# Recognition of a Planctomycetota peptidyl-prolyl isomerase by a minibinder

A lone tryptophan, set in a helix among valines and phenylalanines, marked the binding site on this peptidyl-prolyl cis-trans isomerase from Planctomycetota. Its partner was a 63-residue minibinder. All structures and binding effects described here were computed, and none was measured.

Target sequence: MNLGLNASRRHLLSLSCLATALLYCTGCSQLMPGPPAPAADADPEFTTTDSGLKYRILRQSDGVKPKPGQHVKVDYEGRLDDGTLFDSSYQKGTSAIFSLDDVVAGWTEGLRYVGEGGMIELEIPSELGYGAAGKPPTIPRDATLHFTVELIRVFPHPR

Starting binder sequence: MKKYYGLMPVDKRNVMYSLSEEKPDLSKYEILGVKEEEYSTVYTLKDKNGQEYLLVELYEDEQ

Predicted starting complex, target first:
Amino acid sequence: MNLGLNASRRHLLSLSCLATALLYCTGCSQLMPGPPAPAADADPEFTTTDSGLKYRILRQSDGVKPKPGQHVKVDYEGRLDDGTLFDSSYQKGTSAIFSLDDVVAGWTEGLRYVGEGGMIELEIPSELGYGAAGKPPTIPRDATLHFTVELIRVFPHPR
Amino acid sequence: MKKYYGLMPVDKRNVMYSLSEEKPDLSKYEILGVKEEEYSTVYTLKDKNGQEYLLVELYEDEQ
């Protein structure tokens, strides 16, 4: 009587079912939505502007570039230097609509470099972000802000 | 045509405030003024406590 073989086979089937269940849960990363990977045409290096803003185009676009005073529709993600996620439209499941007059200064400048349909990475020194005050409790004093921004639409749309 | 709404106090800049499709309940406010622009309408509002607000109504053409 091979009771040991039967117990081994039951344990192996149990472990296989658990491994299969773990593989089916690999989609848990898909429940934590975020920006797509950089495109093949992404800039390899950051550009530093005269203001101290750093940016890198992650997906090029020939679409219209926004100007101060316009509204934009975006998907975006914001992180601190330690990688802490402080804001994300992907997590909220809806794109955001901002006036470029009502965003941090690093956005007002930085989004001028990306076309509609493109994606840009911004590294915003605190002077162009929330400054020495921060935005308690989420943004500390003197924080550098790291954004990835997909520019979905510019309002009003140029003729 | 889609519409988006943003309500903010006039005396406090609300940085990184997203407009939404949910129309605010205007019955809580006295309308002090209306300014029509090419792609938006801006309302100046006052609540029962005397706080003034701007309400931006932004228009999007459907594609």

In the starting model, binder M16 lay against target W107, F98, V103 and V104, while binder R13 formed a salt bridge with target D102. Binder S18 and L19 followed the target strand around I97. Farther along, binder L58 touched target H71 and F155, and binder E60 paired with target R153. Each variant was made from, and compared with, the current lead, initially this design. Throughout, residues numbered above 63 belong to the target and the rest to the binder.

## The strand face around target H71 and R153

The mutations L19F and E60D together made a far poorer predicted binder. F19 kept the leucine's contacts with target H71 and I97, including the backbone hydrogen bond to I97. The shorter D60 retained its salt bridge to R153 but no longer packed against R153 or F155, and binder S18 lost contact with A96. Looser packing may have contributed, although neither mutation was isolated.

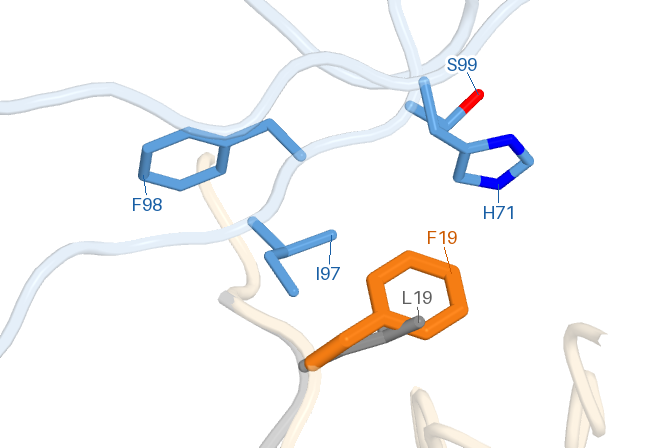
L19F beside target H71, I97, F98 and S99, with the old side chain in gray, the new one in orange and target residues in blue. Here and below, any dashes link polar atoms that lie close in one sampled model; some don't hold up in repeat predictions, and the text doesn't count them.

With N14Y and L58V, predicted affinity fell sharply. Loop position 14 only grazed target D102 before and after, and the smaller V58 still met H71 and F155. The binder shifted, however, losing the R13 salt bridge and the contacts of S18 with A96 and the I97 backbone. The cost may have come from this wider displacement.

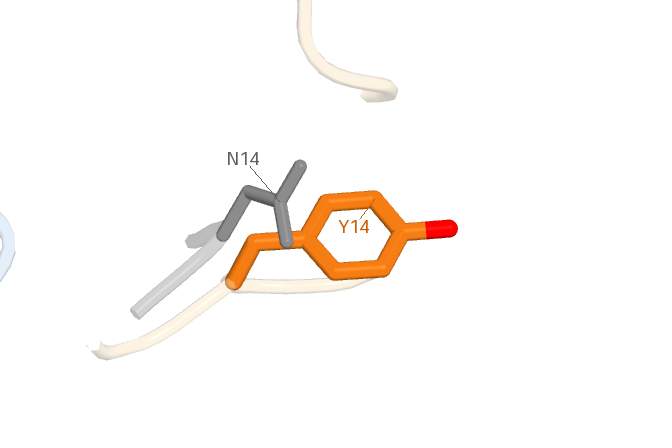
N14Y, with no target residue near enough to be drawn.

The variant carrying Y17V, E60M and Q63F was much less likely to bind, by the model, and could not be placed reliably on the target. Binder Y17 and Q63 had made only glancing contacts, whereas E60 had paired with R153. Removing that charge was a plausible cause, since methionine cannot form a salt bridge.

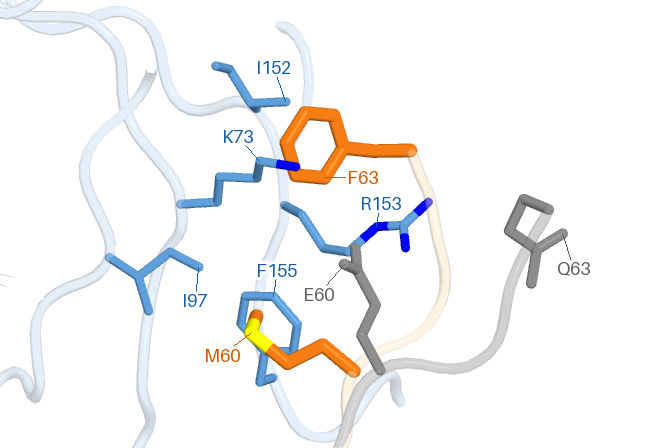
E60M and Q63F, superimposed on the earlier design's pose, with target K73, R153 and F155.

## The loop around target D102

R13E with V56Y was predicted to be strongly deleterious. The arginine had paired with target D102; glutamate, sharing the aspartate's charge, found no lasting partner. On the binder's fourth strand, Y56 packed against H71, which valine had only brushed, and hydrogen-bonded to D102. These new contacts belonged to a different binding pose and apparently did not compensate for the disruption.

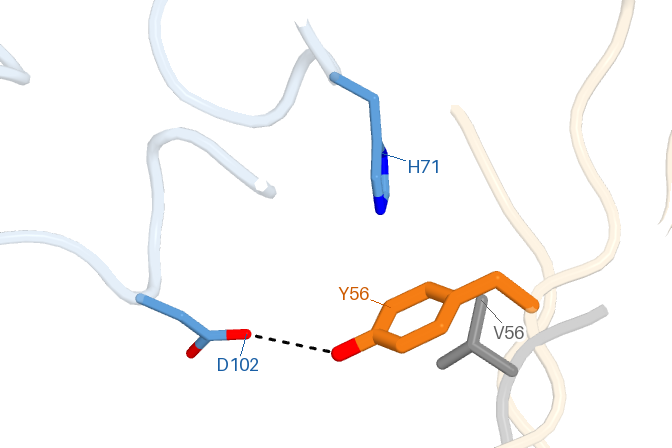
V56Y with target H71 and D102.

V15I and Y17K increased predicted affinity, and this variant became the current lead. In the binder loop, V15 had rested on target V103 and V104, while the larger isoleucine rested on D102 and V103. K17, like the tyrosine, only skimmed I97 and F98. A better fit at position 15 or added positive charge near the acidic target loop could have helped, though K17 formed no salt bridge.

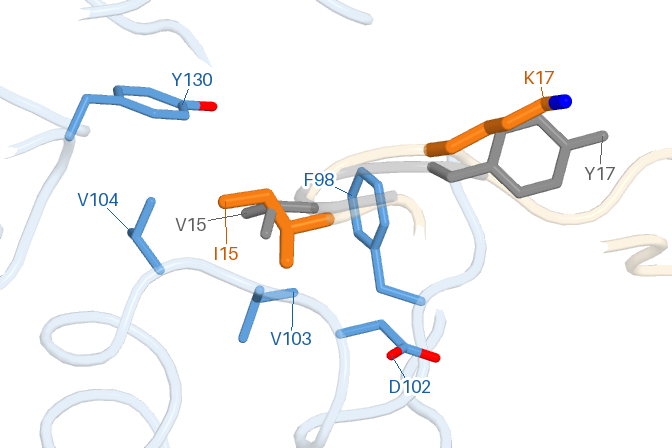
V15I and Y17K with target F98, D102, V103, V104 and Y130.

## The basic pair, target K73 and R153

The combination of N14S and E60D was predicted to be neutral and was not kept. Position 14 remained at the fringe of target D102. In the current lead, E60 bridged both K73 and R153, and aspartate preserved both bridges and the F155 contact. It lost packing against R153, while binder D61 gained a salt bridge to that residue. Either acid therefore seemed adequate in this background.

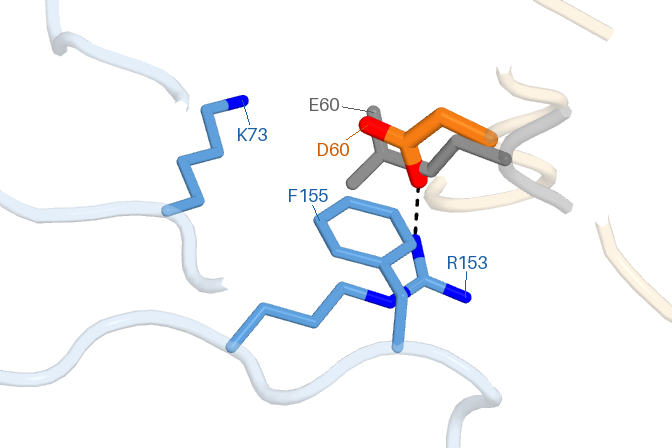
E60D with target K73, R153 and F155.

When R13N, K17V and E60W were combined, predicted affinity decreased steeply. No dependable pose emerged, so the new contacts were unknown. K17 had made little contact, but R13 had paired with target D102, and E60 with K73 and R153. Uncharged replacements could supply none of these salt bridges, which probably weakened two separate parts of the interface.

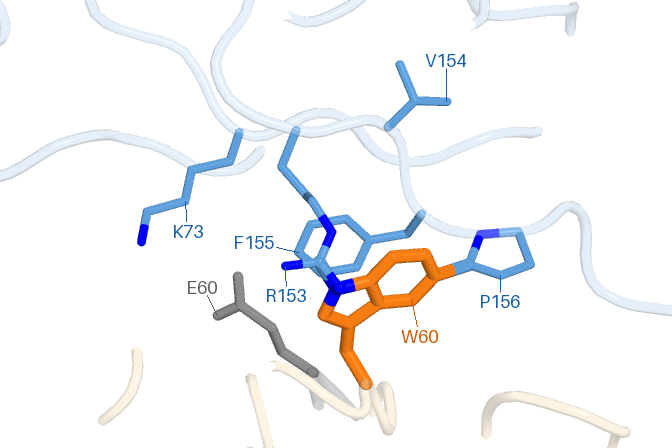
E60W with target K73, R153, F155 and P156.

L19Y paired with E60P gave a poorer predicted binder. Tyrosine preserved the leucine's contacts and added a hydrogen bond to target H71. Proline still touched F155 but lost both salt bridges, and it generally fits poorly in a strand. The losses at position 60 likely outweighed anything gained at position 19.

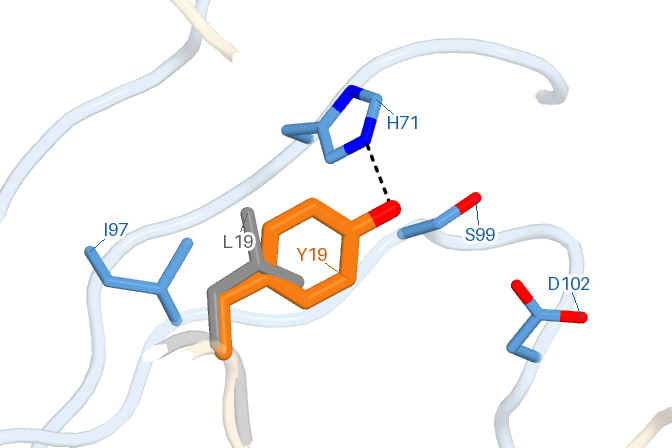
L19Y with target H71, I97, S99 and D102.

## Target H71 and the strand edge from A96 to F98

After L58H and E62W, the design was far less likely to bind, by the model. Histidine met target H71 and F155 as leucine had, and W62 brushed R153 where glutamate had made no lasting contact. Binder S18 lost its hydrogen bond to I97. A polar ring may have suited the packing at position 58 poorly, but the contacts did not clearly explain so large a drop.

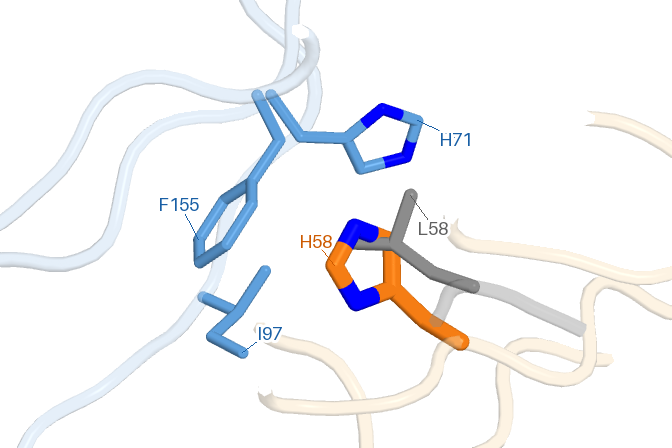
L58H with target H71, I97 and F155.

I15W and L19K were jointly predicted to be highly deleterious, leaving the binder without a trustworthy placement. I15 had fitted against target D102 and V103, and L19 against H71 and I97. Tryptophan may have been too bulky for the first site, or lysine too polar for the second.

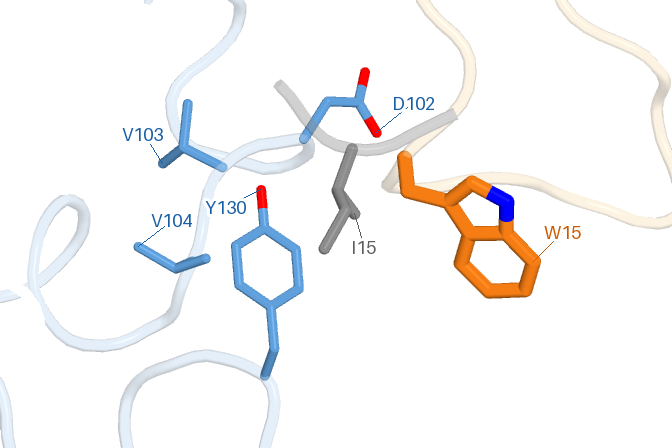
I15W, superimposed on the earlier design's pose, with target D102, V103, V104 and Y130.

With S18P, L19Y and S40T, predicted affinity rose, and all three passed into the current lead. Proline gave up the serine's hydrogen bond to the I97 backbone but stayed against target A96 and F98, perhaps stiffening the binder loop. Y19 again added a hydrogen bond to H71, this time with E60 intact. On the third strand, T40 lightly touched H71, where serine had made no steady contact. No single mutation could be given the credit.

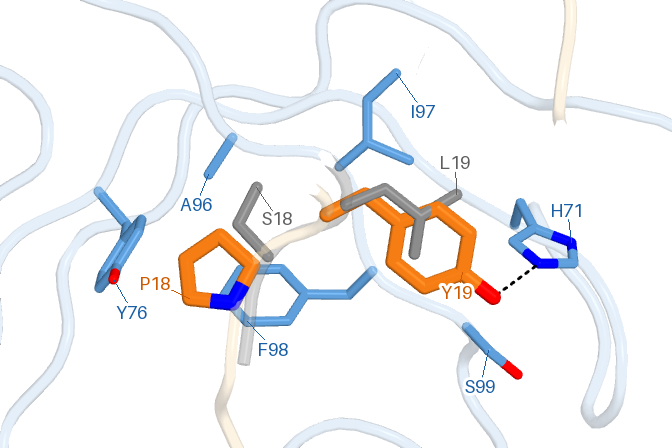
L19Y and S18P with target H71, A96, I97 and F98.

## The surface around target F155

K35R and Y59R left predicted affinity essentially unchanged, and the current lead stood. Position 35, on the binder's second strand, had no lasting target contact with either side chain. At position 59, arginine lost only the tyrosine's faint contact with F155. Both positions appeared peripheral to recognition.

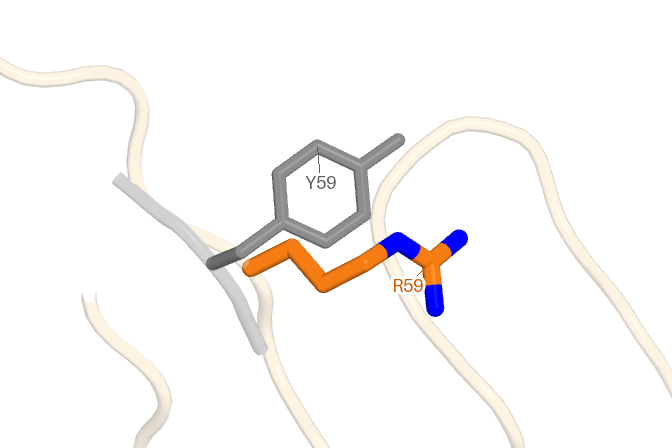
Y59R, with no target residue within drawing distance.

M8W together with E60R produced a much poorer predicted binder. On the first strand, tryptophan packed against target D102, which methionine had only grazed. R60 kept the F155 contact but replaced two salt bridges with a positive charge close to K73, and binder L58 lost contact with I97. Charge reversal at this basic patch was the likeliest explanation.

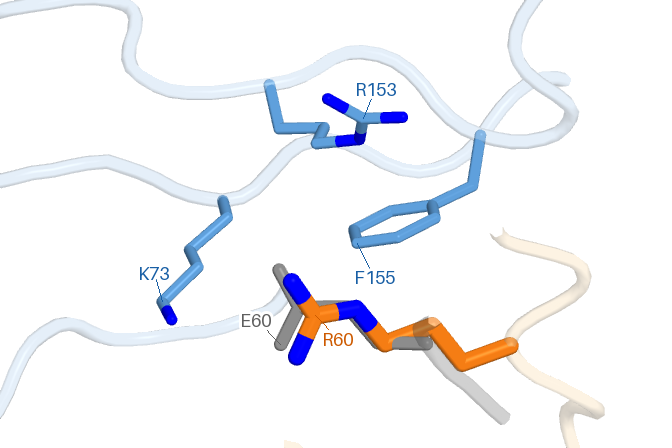
E60R with target K73, R153 and F155.

## The target W107 pocket and its flanking contacts

On introduction of M16P and V56L, predicted affinity fell heavily, and no reliable complex was modelled. V56 had scarcely touched target H71, but M16 had nestled among V103, V104, W107 and F147 while its backbone hydrogen-bonded to D102. Proline has neither the reach of methionine nor a backbone amide hydrogen, making it the more probable cause.

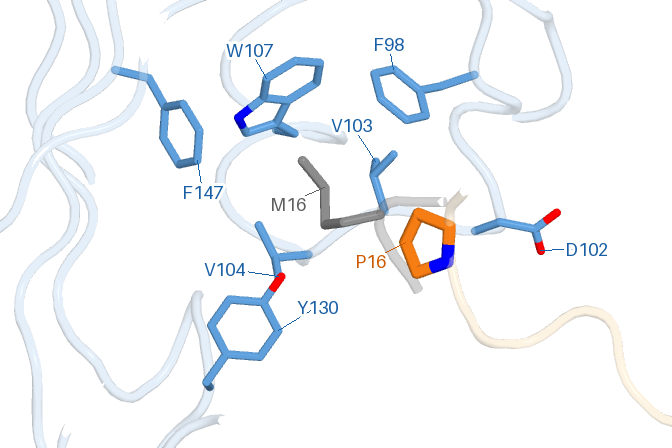
M16P with target F98, D102, V103, V104, W107 and F147.

Y19P and L58A made binding much less likely, by the model, with no convincing pose. Y19 had hydrogen-bonded to target H71 and the I97 backbone, and L58 had covered H71, I97 and F155. Proline would be expected to disturb the backbone pairing, and alanine to leave much of that surface bare.

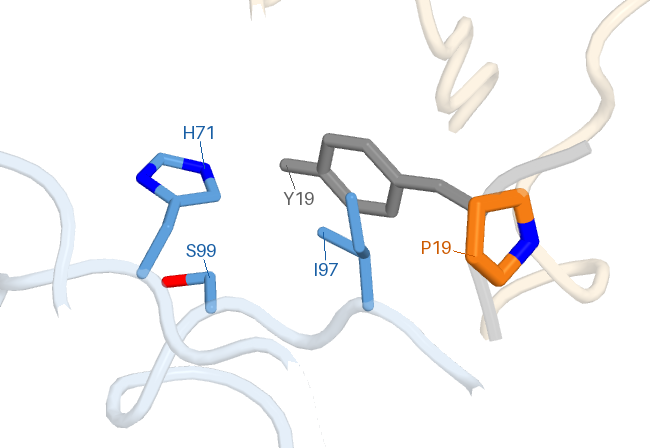
Y19P, superimposed on the earlier design's pose, with target H71, I97 and S99.

The set M16F, P18I and E37I was predicted to be severely deleterious. F16 stayed in the W107 pocket, exchanging contact with target F147 for F98 and Y130. I18 retained the proline's partners, and I37 reached P158 and R159 from a previously unengaged loop position. Meanwhile, binder I15 lost contact with V104, and L58 with I97. The rigid phenyl ring or the loss of proline may have unsettled the neighboring packing.

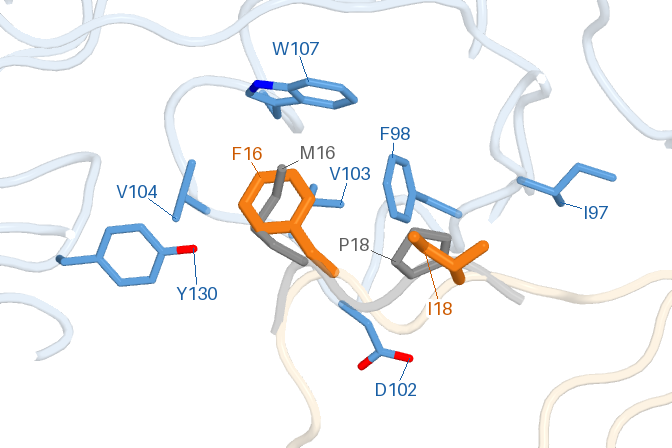
M16F and P18I with target F98, V103, V104, W107 and Y130.

M8R and N14V yielded a better predicted binder, which became the current lead. Arginine turned the methionine's glancing contact with target D102 into a salt bridge, while V14 stayed as marginal as the asparagine. Binder I15 gained contact with Y130 and lost it with V104. The new charge pair was a plausible source of the gain, although it was not tested alone.

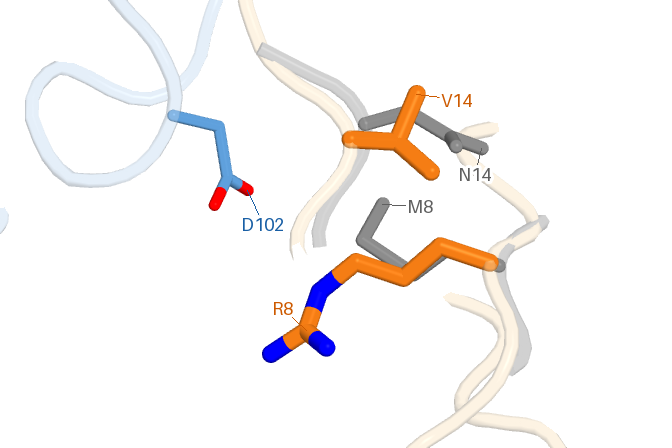
M8R and N14V with target D102.

## The assembled interface

This last variant was the best overall, carrying M8R, N14V, V15I, Y17K, S18P, L19Y and S40T. It was a far better predicted binder than the starting design, and its interface was modelled with confidence.

Final binder sequence: MKKYYGLRPVDKRVIMKPYSEEKPDLSKYEILGVKEEEYTTVYTLKDKNGQEYLLVELYEDEQ

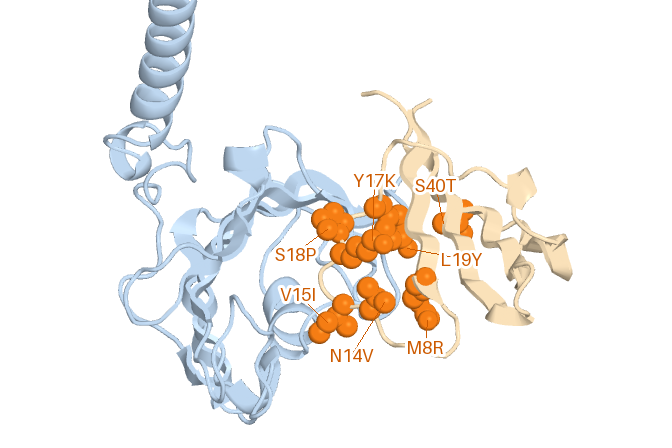
The final complex, with the target in pale blue, the binder in pale orange and side chains that differ from the start as orange spheres.

The predictions favored a nonpolar binder loop held by backbone hydrogen bonds to target D102 and I97. It placed a flexible methionine at position 16 in the W107 pocket, isoleucine at 15 against V103 and Y130, and proline at 18 over A96 and F98. Tyrosines at 19 and 39 both packed against and hydrogen-bonded to H71, although position 39 was never varied. Leucine at 58 covered H71, I97 and F155.

Around this core, the predictions favored complementary charges: an acid at binder position 60 facing target K73 and R153, and arginines near the D102 loop. In the final model R8 made that salt bridge, while R13 hydrogen-bonded to the V103 backbone.

Because mutations came in groups, the features to avoid remained inferences. They included charge removal or reversal at 13 and 60, proline at 16 or 19, bulky aromatics at 15 or 16, phenylalanine or lysine at 19, and smaller or polar side chains at 58. Extra contacts elsewhere did not rescue predicted affinity when these positions were disturbed.